The site on this Streptomyces S9 family peptidase posed a mixed chemical problem. A binder had to cover nonpolar side chains spread across β-strands, accommodate a glutamate and a serine among them, and meet a glycine-rich loop that offered mostly backbone.

Target sequence: MVAGMEVEPTSSIDATTQGAQEELDRQWHEKAGPVLTAPGAGEFFILAPGSGGADIGWIAVRDTTGSGLPSRVSAVTGSHEFVTLSADGRILCAVSEEEDEYWIIVRSLS

Starting minibinder, 93 residues: HLTPIQKWLVKKQVKFAVKSMRALFGEGETPPLFKLPLPNFDLGDISVELVDGEFVVTLRLRNRTKRYRVPTFEDMVELMKREIEELFEEADQ

The predicted pose of the binder on its target:
Amino acid sequence: MVAGMEVEPTSSIDATTQGAQEELDRQWHEKAGPVLTAPGAGEFFILAPGSGGADIGWIAVRDTTGSGLPSRVSAVTGSHEFVTLSADGRILCAVSEEEDEYWIIVRSLS
Amino acid sequence: HLTPIQKWLVKKQVKFAVKSMRALFGEGETPPLFKLPLPNFDLGDISVELVDGEFVVTLRLRNRTKRYRVPTFEDMVELMKREIEELFEEADQ
Repeated sequence: MVAGMEVEPTSSIDATTQGAQEELDRQWHEKAGPVLTAPGAGEFFILAPGSGGADIGWIAVRDTTGSGLPSRVSAVTGSHEFVTLSADGRILCAVSEEEDEYWIIVRSLS
Repeated sequence: HLTPIQKWLVKKQVKFAVKSMRALFGEGETPPLFKLPLPNFDLGDISVELVDGEFVVTLRLRNRTKRYRVPTFEDMVELMKREIEELFEEADQ
């Protein structure tokens, strides 16, 4: 029982509309990308559901593309859900699937 | 003392780890050791080993180490979920 909700989204997107994935990419770029990459010059950690790989846990990445991260993750994993941590481990940015919505969550962990 | 976002993250970590293990186990591949470090909150880790066809789960949570042996993958998943909820309840007291 989670009375009062443990976490509220920074923004939510109606996942059932046409263009929802494009909107998710756009809002990620606006709301999460800048704070995620500021501490580490484009480097951060990512945790995503496995697609059959043996490696489990946080993976250090450098995103040289700089855009469309949610789409690129879902193309690999088959899921819209993933979690990222800034390079210093202080900022969490995530996408969660909640009923008919995608939630973007941006939070300081300190 | 775990914040709501810390609990949320731990739950997601476990959910993602279970999904990854299920895929590997479903392919007939049985890794000899799986470790799930919990996030930067000094909570510890969970280790799972397959020993003689059973799952040995070791939970090193803060000041405690618990070890269980369960016969099936689904028993292991239920055990991990239960132990995480107990950790949250203890942290809230």

All structures and outcomes below were computed by structure prediction, and binding was never measured. In the starting model, the binder's first helix lay across the site, from target Val7 and Leu109 to the loop around target Pro49. Each candidate carried substitutions in the binder and was compared with its parent, the best design up to that point.

The first candidate combined Gln13→Glu and Pro32→Lys. Gln13, in the first helix, had rested against target Leu47, while Pro32 sat in a loop without lasting target contact. Predicted affinity rose sharply, and this candidate became the parent. Glu13 stayed against Leu47 and added a hydrogen bond to target Trp58, and binder Trp8 gained contact with target Leu92. A carboxylate is a good acceptor for an indole NH, which may explain the gain, although a contribution from the noncontacting Lys32 could not be excluded.

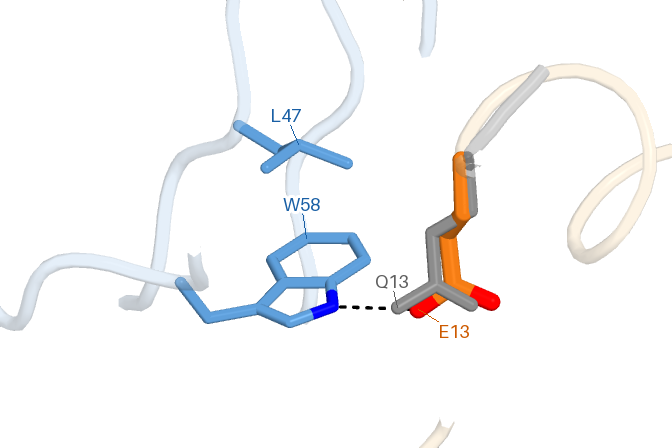
Gln13→Glu beside target Leu47 and Trp58, with the old side chain in gray, the new one in orange and target residues in blue. Throughout, dashed lines are the polar contacts of just the one model drawn; some don't hold up in repeat predictions, and the text doesn't count them.

Gln6→Glu and Phe16→Ile both altered the first helix. Gln6 had hydrogen-bonded to the backbone of target Leu109, and Phe16 had nestled among target Leu47, Ala48, Pro49, Glu81, Phe82 and Val83. The pair was predicted to weaken binding. Glu6, lacking an amide donor, lost the hydrogen bond, and the smaller Ile16 no longer reached Glu81 or Val83. Either loss could have been responsible.

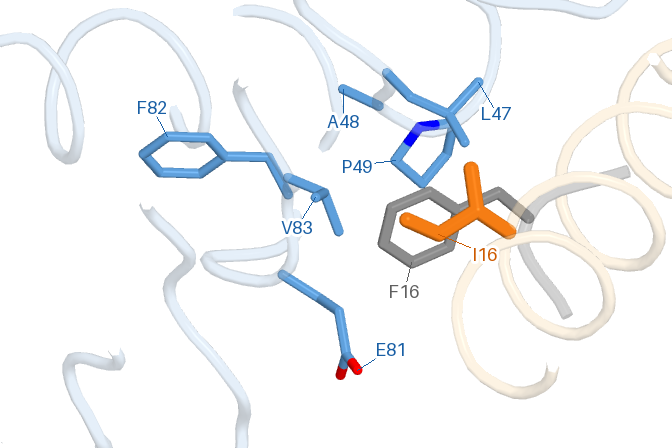
Phe16→Ile among target Leu47, Ala48, Pro49, Glu81, Phe82 and Val83.

The next candidate carried Pro4→Arg and Phe34→His. Pro4, at the start of the helix, had touched target Glu6, and Phe34, in the first strand, had leaned on target Ala54 and Ile56. It came out behind in the prediction. Arg4 formed a hydrogen bond to the Glu6 backbone, while His34 retained only Ile56. A smaller, more polar ring may have covered this nonpolar patch less well.

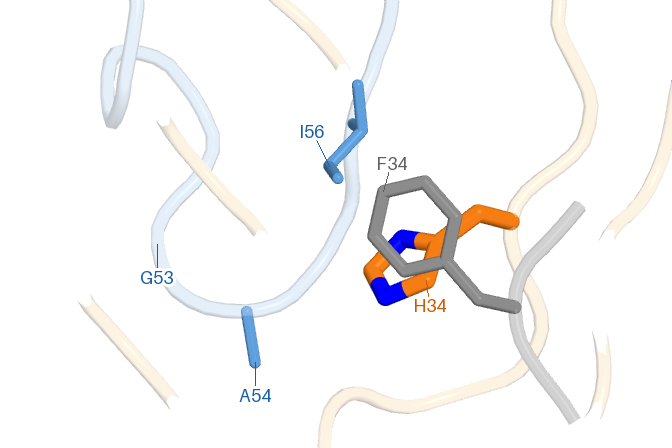
Phe34→His near target Gly53, Ala54 and Ile56.

Gln6→Thr and Phe34→Ile replaced the amide bonded to target Leu109 and the ring lying on target Ala54 and Ile56. This candidate was predicted to bind much more weakly. Thr6 made no persistent contact, Ile34 touched only Ile56, and binder Trp8 lost target Leu92. Both new side chains were probably too short to reproduce the old interactions.

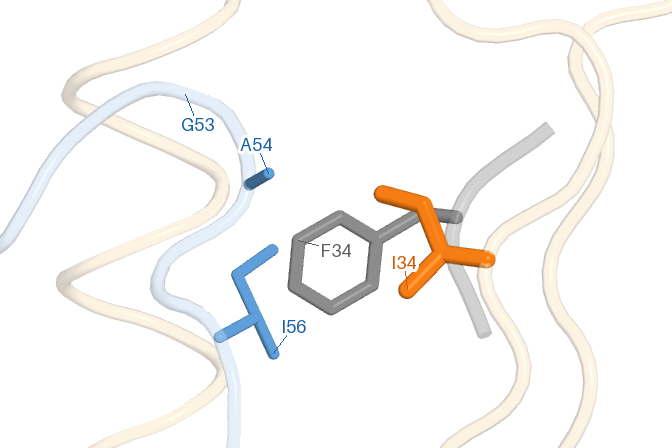
Phe34→Ile with target Gly53, Ala54 and Ile56.

Lys11→Arg, in the first helix, was paired with Thr65→Val, in the fourth strand. Neither original residue had consistently touched the target. The candidate came out ahead in the prediction and became the parent, carrying Glu13 and Lys32 forward as well. Neither new residue engaged the target, so the contacts did not explain the gain. Arginine suits helices and valine suits strands, making a steadier binder fold one possibility.

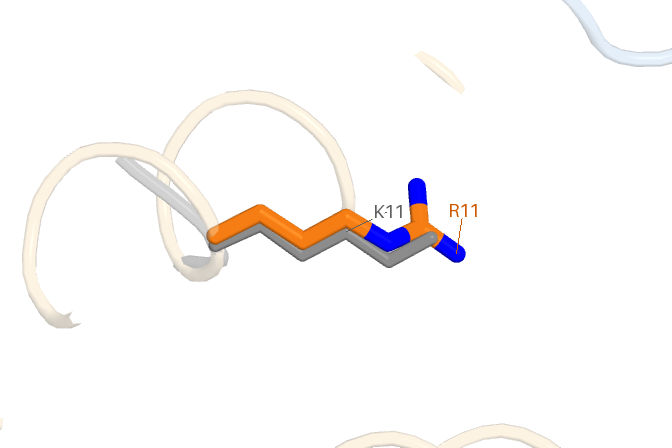
Lys11→Arg, with no target residue near enough to be drawn.

Trp8→Val and Phe16→Met changed two aromatic residues of the helix. Trp8 had spanned target Val7, Val83, Leu92, Ala94 and Ile105, and Phe16 had occupied the patch around target Leu47 and Phe82. Predicted affinity fell steeply. The binder could not be placed reliably, leaving its new contacts unknown. Both replacements were nonpolar, which suggested that hydrophobicity alone could not replace ring size and shape at one or both positions.

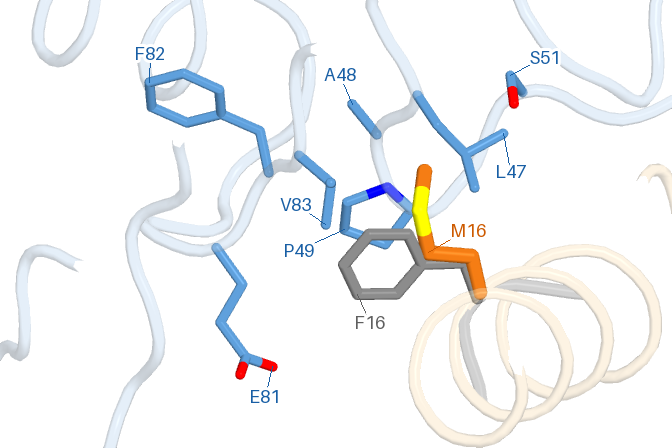
Phe16→Met, superimposed on the parent's pose, near target Leu47, Pro49, Phe82 and Val83.

In another candidate, Lys15→Met accompanied Phe16→Asp. Lys15 had formed a salt bridge with target Glu81, which also bordered the Phe16 ring. The combination was expected to reduce affinity greatly, and it yielded no trustworthy bound arrangement. Asp16 would have put a negative charge in a largely nonpolar patch beside Glu81 just as a neighboring positive charge was removed, a likely source of the penalty.

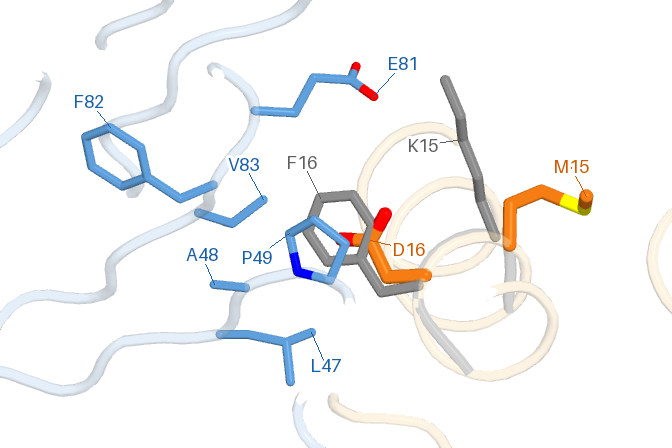
Phe16→Asp and Lys15→Met, overlaid on the parent's pose, with target Leu47, Pro49, Glu81 and Phe82.

Glu13→Gln was then combined with Phe16→Leu. Both old residues had touched target Leu47, and Glu13 had also hydrogen-bonded to target Trp58. The candidate came out far behind in the prediction. Gln13 lay against Leu47 and Trp58 without that bond, Leu16 kept only target Leu47 and Pro49, and binder Trp8 lost target Val83. Sparser packing and the missing bond may both have contributed.

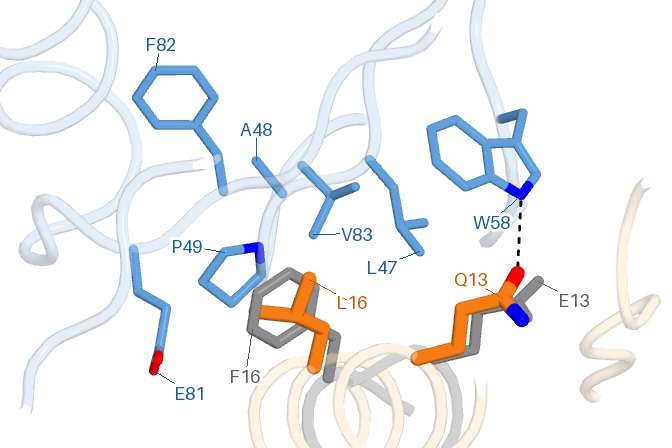
Phe16→Leu and Glu13→Gln beside target Leu47, Pro49, Trp58 and Phe82.

Lys15→Leu and Ser20→His replaced polar residues of the helix. Lys15 had paired with target Glu81, and Ser20 had hydrogen-bonded to the backbone of target Gly50 and Ser51. Predicted affinity was essentially unchanged, and the parent was retained. Leu15 had no lasting contact, whereas His20 rested on target Gly52 and Ile56 and bonded to the backbone of target Gly53. Either the salt bridge contributed little or the new loop contacts offset its loss.

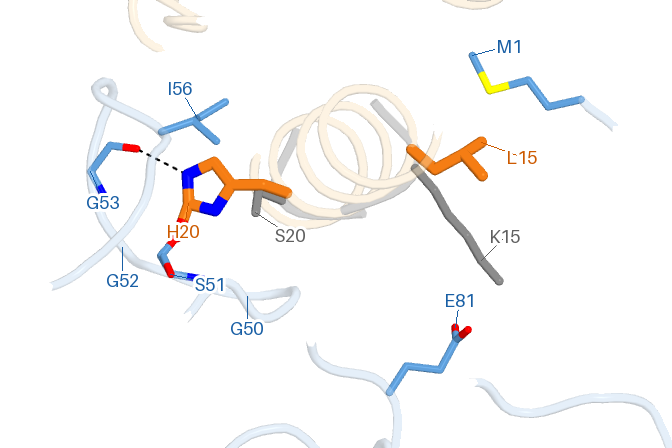
Ser20→His and Lys15→Leu with target Gly50 through Gly53, Ile56 and Glu81.

Ile5→Trp and Lys19→Arg lay far apart along the helix. Ile5 had fitted against target Val7, Arg107 and Leu109, and Lys19 against target Pro49. The candidate was predicted to bind more weakly. Trp5 gave up Leu109 and reached target Glu8 and Ile105, while Arg19 kept Pro49 and added a hydrogen bond to target Ser79. Binder Trp8 lost target Val83, and binder Leu9 exchanged target Leu92 for Val83 and Leu85. The bulky indole may therefore have disturbed its neighbors' packing.

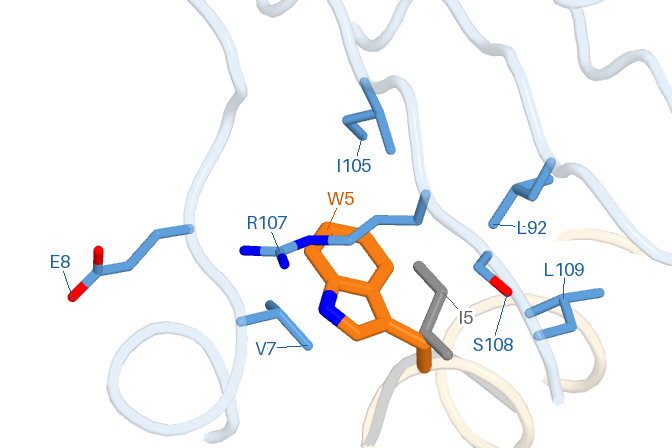
Ile5→Trp among target Val7, Glu8, Ile105, Arg107 and Leu109.

Leu9→Ala and Lys12→Gln were a helical turn apart. Leu9 had contacted target Trp58 and Leu92, while Lys12 had lain across target Val83, forming a salt bridge with target Glu81 and a hydrogen bond with target Ser96. Together they were predicted to weaken binding severely. The binder shifted, Ala9 only grazed Leu92, and Gln12 kept Val83 but neither polar interaction. Loss of nonpolar bulk and loss of charge pairing were both plausible causes.

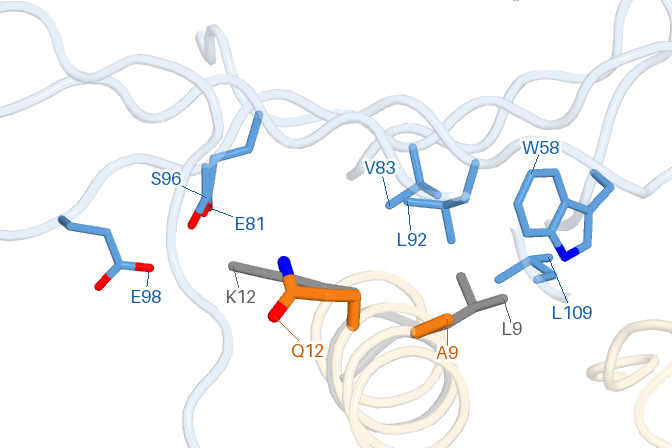
Lys12→Gln and Leu9→Ala near target Trp58, Glu81, Val83, Leu92 and Ser96.

Glu13→Gln was next paired with Phe16→Ile, replacing the partner of target Trp58 and the ring beside target Phe82. Predicted affinity fell. Gln13 preserved the Trp58 hydrogen bond this time, and binder Lys19 gained a salt bridge with target Glu97, but Ile16 again missed target Glu81 and Val83. The decline was smaller than for the otherwise identical Leu16 candidate, perhaps because this model retained the hydrogen bond and the contacts with target Ala48 and Phe82.

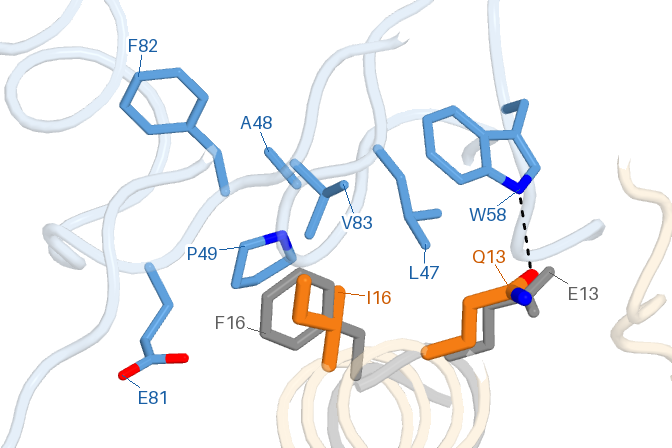
Phe16→Ile and Glu13→Gln with target Leu47, Ala48, Trp58 and Phe82.

Phe16→Leu was also combined with Glu29→Val. Phe16 had covered the patch between target Leu47 and Val83, whereas Glu29 lay in a loop with no regular target partner. The pair was expected to reduce affinity substantially. Val29 likewise found no partner, Leu16 kept all the ring's contacts except target Ala48, and binder Trp8 lost Val83. Leucine may have touched much the same surface without filling it as well, although an indirect effect of Val29 remained possible.

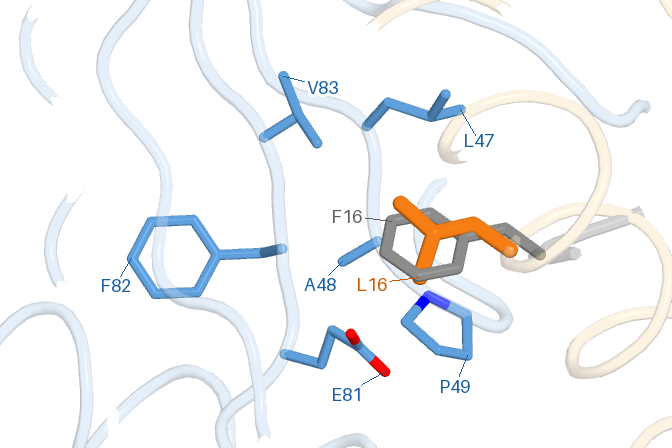
Phe16→Leu among target Leu47, Ala48, Pro49, Glu81, Phe82 and Val83.

Trp8→Tyr came with Asn40→Met. Trp8 had covered the nonpolar strand surface around target Ala94, and the loop residue Asn40 had brushed target Trp58 and Leu85. Predicted affinity fell by a wide margin. Tyr8 hydrogen-bonded to target Ser96 but lost target Val83 and Leu92, Met40 settled on Leu85, and binder Gln6 lost its bond to target Leu109. The added contacts apparently could not make up for these losses, consistent with a preference for the broader indole.

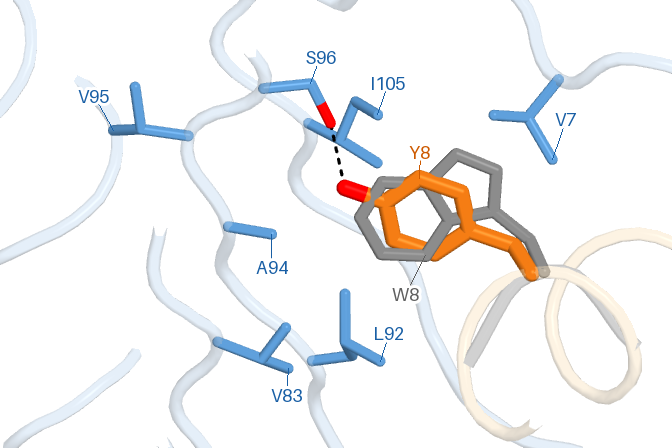
Trp8→Tyr beside target Val7, Val83, Leu92, Ala94, Ser96 and Ile105.

A further candidate carried Pro4→Lys and Leu9→Val. In this parent, Pro4 had rested on target Met5, and Leu9 on target Trp58 and Leu92. It came out behind in the prediction. Lys4 only skimmed target Glu6 and Val7, and Val9 kept Leu92 but not Trp58. Binder Trp8 traded target Val83 and Leu92 for Ser96, and binder Gln6 lost its backbone partner. Valine, shorter and less suited to helices, may have loosened this region.

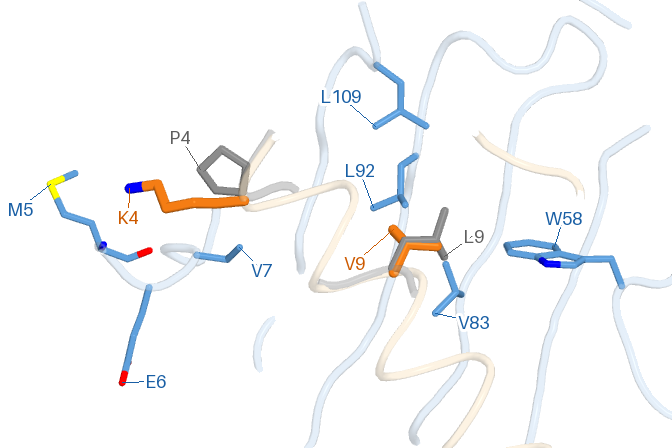
Leu9→Val and Pro4→Lys near target Met5, Glu6, Val7, Trp58 and Leu92.

Thr3→Pro was tested alongside Leu9→Val. Thr3, in the loop preceding the helix, had made no sustained contact, while Leu9 had bridged target Trp58 and Leu92. This candidate was predicted to bind far more weakly. Pro3 did not engage the target, Val9 again lost Trp58, and binder Gln6 and Trp8 changed as in the previous candidate. The repeated pattern pointed to Val9, but the contacts did not clearly explain the larger decline.

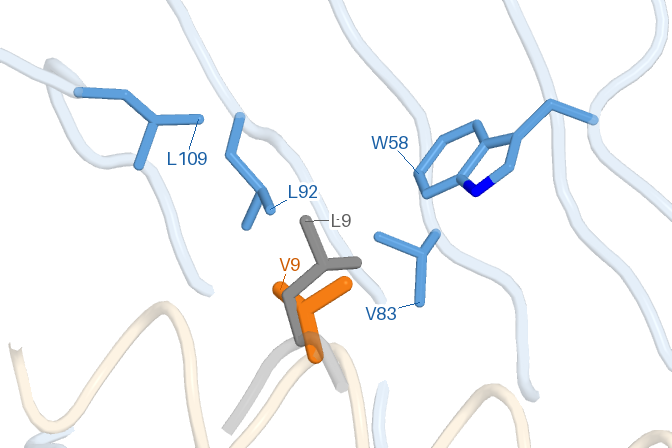
Leu9→Val with target Trp58, Val83, Leu92 and Leu109.

Pro31→Ala and Thr58→Ile altered a loop and the third strand, at positions with no stable target contact. The candidate came out far behind in the prediction. Neither replacement engaged the target, and the only contact change, a new one between binder Ser20 and target Ile56, did not account for the result. An effect on the binder's own conformation was conceivable.

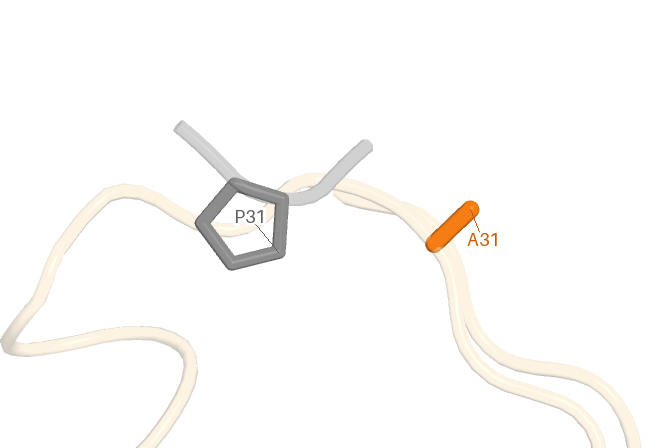
Pro31→Ala, with the parent overlaid on the new pose and no target residue close enough to be drawn.

The best design overall carried Gln13→Glu, Pro32→Lys, Lys11→Arg and Thr65→Val, and was predicted to bind far more tightly than the starting minibinder.

Final sequence: HLTPIQKWLVRKEVKFAVKSMRALFGEGETPKLFKLPLPNFDLGDISVELVDGEFVVTLRLRNRVKRYRVPTFEDMVELMKREIEELFEEADQ

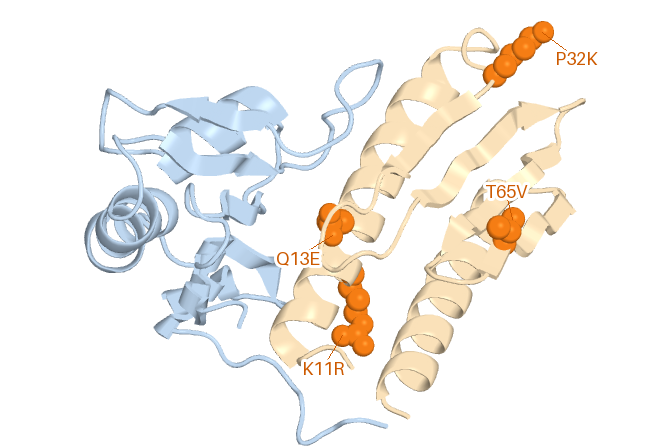
The final complex, with the target in pale blue, the binder in pale orange and side chains that differ from the start as orange spheres.

Taken together, the predictions favored a helix with closely fitted nonpolar side chains, although paired substitutions left each position's role an inference. The binder's central contacts were a broad indole at position 8 over target Val83, Leu92 and Ala94, a phenyl ring at 16 against target Leu47, Pro49 and Phe82, and a leucine at 9 long enough to reach target Trp58. A medium-sized aliphatic residue suited position 5. Around these, the predictions favored lysine at 12 for target Glu81 and Ser96, a hydrogen-bond acceptor such as glutamate at 13 for target Trp58, and glutamine at 6 for the backbone of target Leu109. Binder positions 15 and 20 tolerated a joint change.

The predictions disfavored candidates with smaller side chains at binder positions 8, 9, 16 or 34, a negative charge at 16, or extra bulk at 5, even when new hydrogen bonds appeared. They also favored caution outside the interface, where substitutions moved predicted affinity in both directions.